A tryptophan, with its broad aromatic face, sits near the start of a short helix in the site considered here. The target is a nitroreductase family deazaflavin-dependent oxidoreductase from Ktedonobacterales, possibly one domain of the full protein, and the binder is an 87-residue minibinder.

Target sequence: MTTDSLQSTTQANASEKAPAIFTLINRLMIPLLRSPLHGIASHTLVLLSFQGRKTGKTYTFPTGYTQQGNQIEVISSRSWWKNLRGNARVTLWLRGKKRTGEAEVFYGDETVAQALIPLAGRSRQMRKLYEIELDAQGQPEEEGVRRAALATALVRVRLDP

Starting binder: GRPENFSFFLILLAEEGNTYIAVKYFLMQLIFDEAEERIKRTLKGEEREKALKELARARDESETAIFKEYRREMKEGGYRLPYDKVD

Every structure and binding effect below is predicted by computation, and none has been measured. Each round alters the parent, meaning the best design so far.

## Round 1: Arg80 and Leu81

The substitutions p.Arg80Asp/p.Leu81Glu make the binder's C-terminal loop more acidic. The starting design has no reliable pose, so neither old residue has known partners. Carrying the pair, the binder is predicted to attach with about equal firmness. Its placement remains uncertain, and the parent stays.

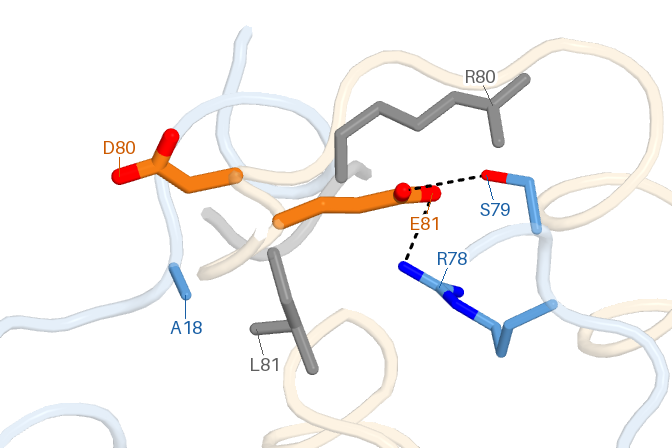
The p.Arg80Asp/p.Leu81Glu site near target Ala18, Arg78 and Ser79, with old side chains gray, new ones orange and target residues blue. The close-ups each come from a single predicted structure, whose polar contacts are dashed; the description keeps to bonds found in a majority of the models.

## Round 2: Asp60

In the binder's third helix, p.Asp60Phe replaces an acid, whose partners are unknown, with an aromatic ring. If it goes ahead, the parent is expected to remain the better binder. Neither design has a trustworthy pose to explain why.

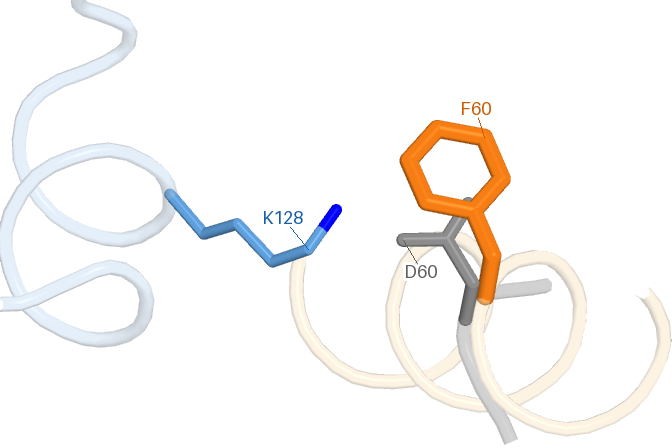
The p.Asp60Phe substitution beside target Lys128.

## Round 3: Gly17

Next, p.Gly17Ile puts a branched side chain on a loop glycine of the binder that has no assignable contacts. In our computational screen, it is predicted to leave binding roughly unchanged. No dependable pose emerges, and glycine stays.

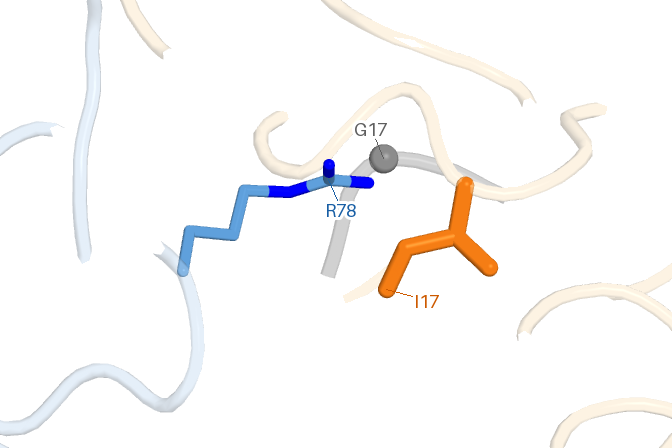
The p.Gly17Ile substitution near target Arg78.

## Round 4: Ser7 and Thr19

The pair p.Ser7Arg/p.Thr19Ser alters the binder's first helix and the following loop, both still without defined contacts. Introducing it is predicted to raise binding, and this variant becomes the parent.

A credible pose now appears. Binder Arg7 rests against target Thr44, while binder Ser19 touches target Phe22 and hydrogen-bonds to its backbone. Either could help seat the binder, so neither gets sole credit.

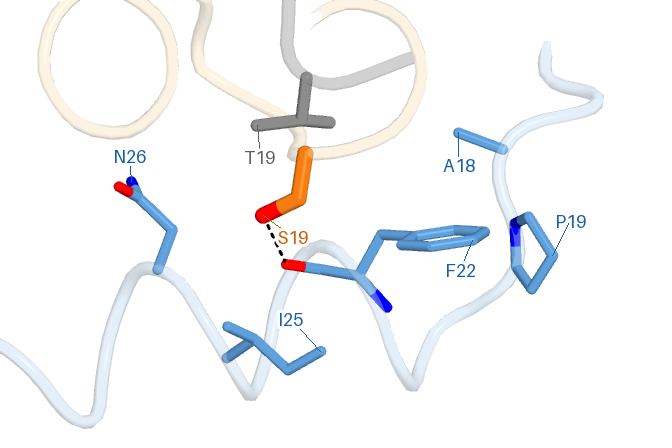
The p.Thr19Ser substitution among target Ala18, Pro19, Phe22, Ile25 and Asn26.

## Round 5: Asn5

Asn5, in the binder's first helix, hydrogen-bonds to target Gln125. Seemingly, the p.Asn5Val variant's predicted affinity is about the same as the parent's, and the parent is kept.

Valine makes no lasting contact, and binder Ile11 leaves target Met126. However, binder Tyr25 and Glu63 now reach target Gln125, which may compensate.

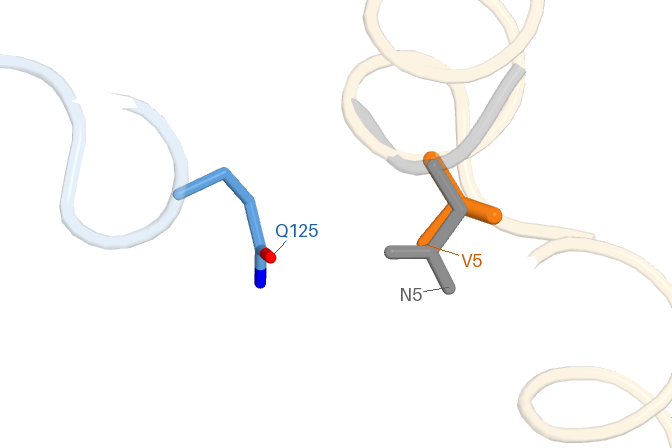
The p.Asn5Val substitution beside target Gln125.

## Round 6: Asp60

In the current parent, binder Asp60 forms a salt bridge with target Lys128. Carrying p.Asp60Lys, the binder is predicted to attach less firmly.

The pose becomes unreliable, and aspartate stays. Lysine could repel the target's lysine, but neutral phenylalanine also fared worse, so losing the acid is the likelier common cause.

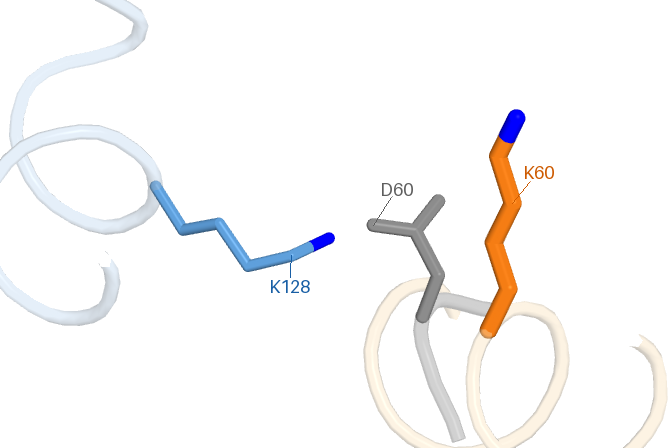
The p.Asp60Lys substitution next to target Lys128.

## Round 7: Phe67

Phe67, in the binder's third helix, lies against target Gln125, Lys128 and Leu129. If p.Phe67Asp goes ahead, the parent is expected to be the better binder by far.

The variant has no convincing pose and is dropped. Even with a target lysine nearby, a small acid probably cannot replace a ring that covers leucine and the lysine's hydrocarbon stem.

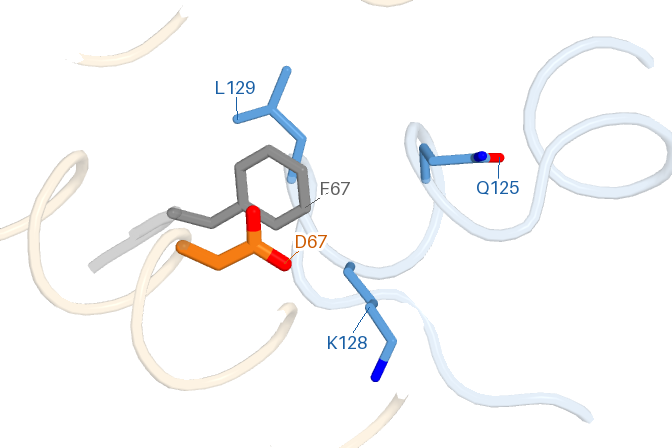
The p.Phe67Asp substitution facing target Gln125, Lys128 and Leu129.

## Round 8: Phe8

From the first helix, binder Phe8 presses on target Gln125, Met126 and Leu129. In our screen, p.Phe8Met is predicted to strengthen binding greatly, giving a new parent.

Methionine keeps the same partners. Elsewhere, the backbones of binder Leu13, Asp60 and Asp87 gain hydrogen bonds to target Asn26, Lys128 and Arg53 respectively, although Leu13 leaves target Ile25. A flexible hydrophobic chain may fit this patch better than a rigid ring, letting the whole binder settle.

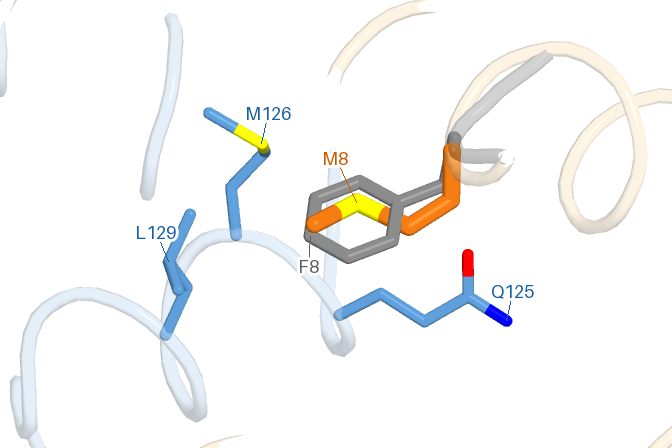
The p.Phe8Met substitution against target Gln125, Met126 and Leu129.

## Round 9: Tyr20

Tyr20 opens the binder's second helix and touches target Ala18 and Phe22. Introducing p.Tyr20Val is predicted to lower binding, so tyrosine stays.

Valine reaches only target Phe22. Binder Met8, Leu13 and Glu15 also lose close contact with target Leu129, Met29 and Ser76 respectively, suggesting that the larger ring steadies the wider interface.

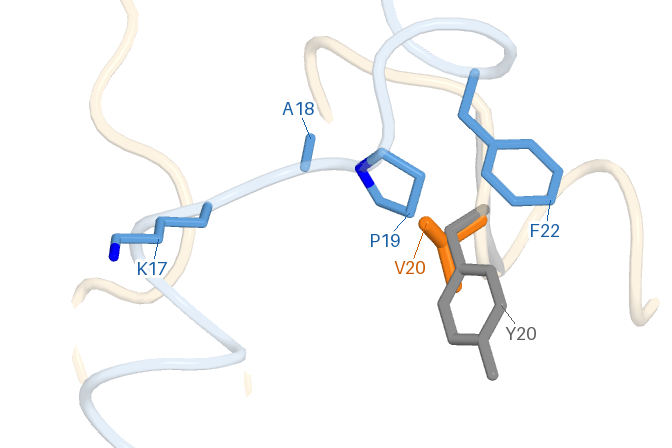
The p.Tyr20Val substitution near target Lys17, Ala18, Pro19 and Phe22.

## Round 10: Ser19

Binder Ser19 nestles against target Phe22 and Ile25, hydrogen-bonding to the Phe22 backbone through both its hydroxyl and its own backbone. The p.Ser19Phe variant's predicted affinity is far below the parent's, and it is set aside.

Phenylalanine meets target Ile21 and Ile25 but forfeits those hydrogen bonds. Binder Leu13 loses its hold on target Asn26 and Met29, and binder Arg2 approaches the like-charged target Arg124. The bulky ring probably displaces a loop that needs to sit close.

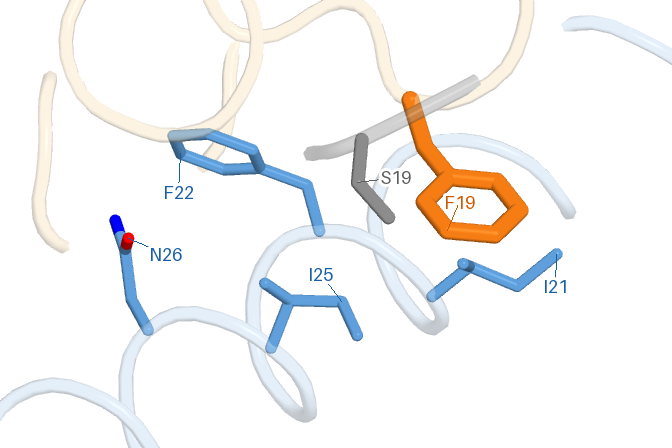
The p.Ser19Phe substitution among target Ile21, Phe22, Ile25 and Asn26.

## Round 11: Asn5 and Glu63

Binder Asn5 hydrogen-bonds to target Gln125, while Glu63, in the binder's third helix, forms a salt bridge with target Arg124 and leans on target Lys128. Carrying p.Asn5Glu/p.Glu63Val, the binder is predicted to attach much less firmly, and the parent stays.

Binder Glu5 only grazes target Gln125, and binder Val63 keeps the lysine contact without the salt bridge. Since position 5 tolerated valine earlier, the lost bridge is a plausible cause, but the two effects are not separated.

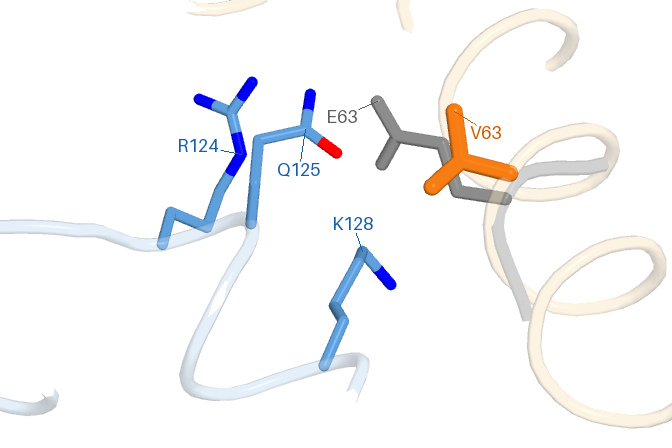
The p.Glu63Val substitution near target Arg124, Gln125 and Lys128.

## Round 12: Arg71

Arg71, in the binder's third helix, forms a salt bridge with target Glu131 and hydrogen-bonds to the backbone of target Lys128 and Leu129. If p.Arg71Lys goes ahead, the parent is expected to remain the stronger binder.

Lysine preserves the bridge and the bond to target Leu129, but not that to target Lys128. Arginine stays, its broad guanidinium group apparently offering more than charge alone.

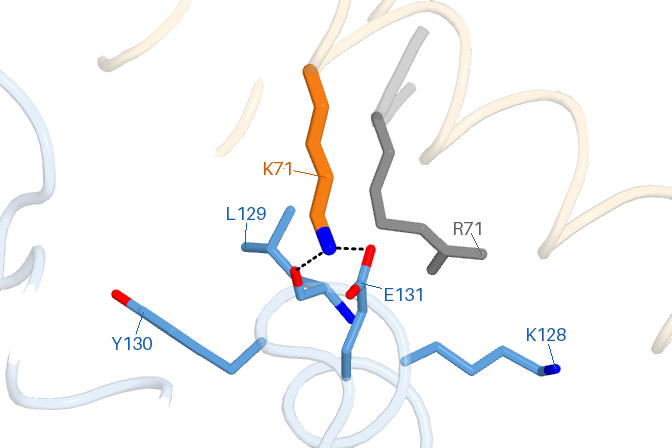
The p.Arg71Lys substitution beside target Lys128, Leu129, Tyr130 and Glu131.

## Round 13: Asp84

In the binder's C-terminal loop, Asp84 forms a salt bridge with target Arg78, and its backbone hydrogen-bonds to target Ser79. In our screen, p.Asp84Thr is predicted to weaken binding, and it is not kept.

The pose shifts, with binder Thr84 meeting target Ile30 and the backbone of target Thr60. Binder Tyr83 comes away from target Phe61 and Trp80, so the acid probably anchors this loop.

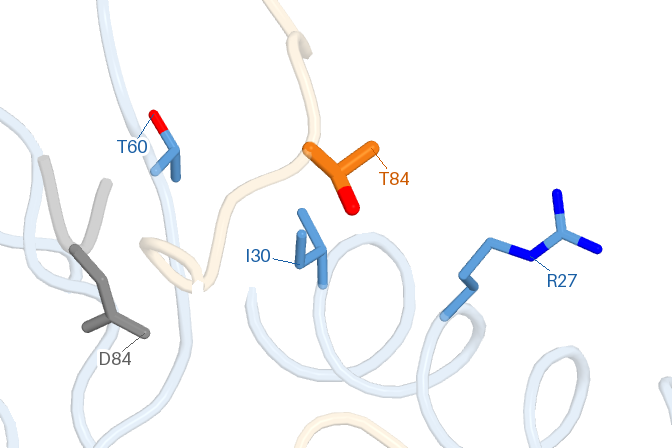
The p.Asp84Thr substitution near target Arg27, Ile30 and Thr60, with the old binder laid onto the new pose.

## Round 14: Thr64

Thr64, in the binder's third helix, hydrogen-bonds to target Lys128. Introducing p.Thr64Gln is predicted to leave binding about as it was, so the parent stands.

Glutamine touches the lysine without that bond, and the backbone bond from binder Asp60 also goes. A new contact between binder Glu4 and target Gln125 may offset these losses.

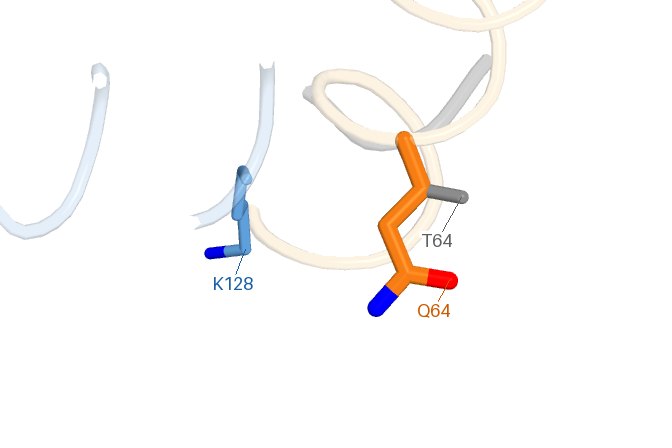
The p.Thr64Gln substitution next to target Lys128.

## Round 15: Glu15 and Glu63

Glu15, ending the binder's first helix, hydrogen-bonds to target Ser76 and the backbone of target Ser77 and Arg78. Binder Glu63 pairs with target Arg124. The p.Glu15Tyr/p.Glu63Pro variant's predicted affinity is far lower than the parent's.

No reliable pose remains, and both glutamates stay. Tyrosine may disrupt the polar network, while proline removes a charge and could distort the helix. Their shares cannot be told apart.

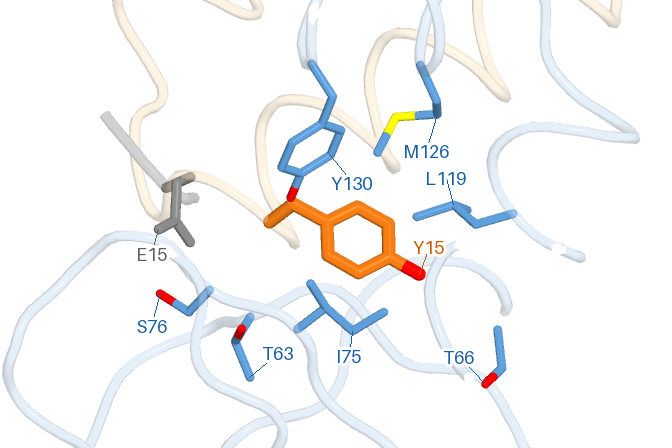
The p.Glu15Tyr substitution, with the variant laid onto the earlier pose, near target Thr63, Ile75, Ser76, Met126 and Tyr130.

## Round 16: Tyr83

Tyr83, in the binder's C-terminal loop, lies against target Tyr59, Phe61 and Trp80, and its backbone hydrogen-bonds to target Asn83. Carrying p.Tyr83Glu, the binder is predicted to attach more firmly, and the substitution is kept.

Glutamate retains those contacts and adds salt bridges to target Arg27 and Arg78. Its stem seems enough for the aromatic cluster, while its charge complements the neighboring arginines.

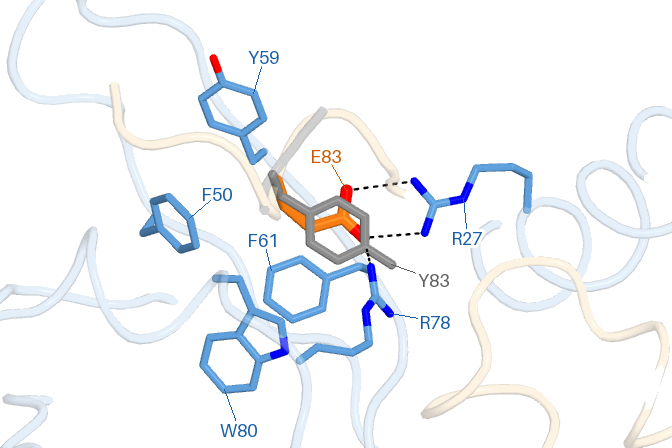
The p.Tyr83Glu substitution among target Arg27, Phe50, Tyr59, Phe61, Arg78 and Trp80.

## What the target wants

The best design overall carries p.Ser7Arg/p.Phe8Met/p.Thr19Ser/p.Tyr83Glu. Its interface is modelled with confidence, and its predicted binding is far better than the starting design's.

Final binder: GRPENFRMFLILLAEEGNSYIAVKYFLMQLIFDEAEERIKRTLKGEEREKALKELARARDESETAIFKEYRREMKEGGYRLPEDKVD

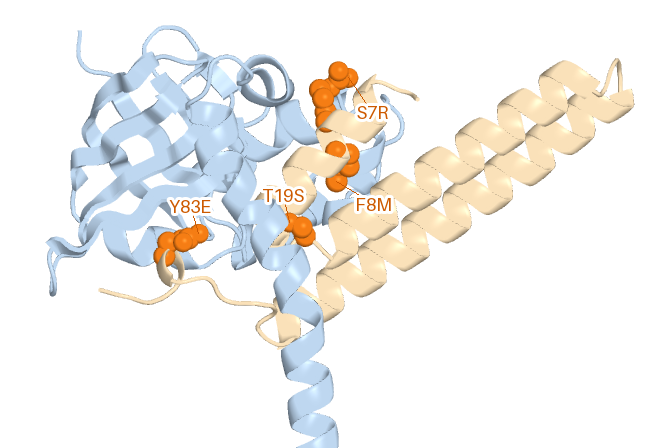
The final complex, with the target pale blue, the binder pale orange and side chains that differ from the start as orange spheres.

The predictions favor hydrophobic cover around target Leu129, with flexible methionine at binder position 8 and phenylalanine at 67. Beside target Phe22, they favor a small hydrogen-bonding serine at binder 19 and a large ring at 20.

They also favor matched charges: acids at binder 60 for target Lys128, at 83 and 84 for target Arg78, and probably at 63 for target Arg124, with arginine at binder 71 for target Glu131. Binder Glu15 appears worth keeping for the loop beside target Ser76, though it was never changed alone.

Binder positions 5 and 64 look more tolerant. The changes to avoid, by these predictions, are bulk at binder 19, small replacements for the rings at 20 and 67, lysine at 71, and removal of the acids that face the target's basic residues.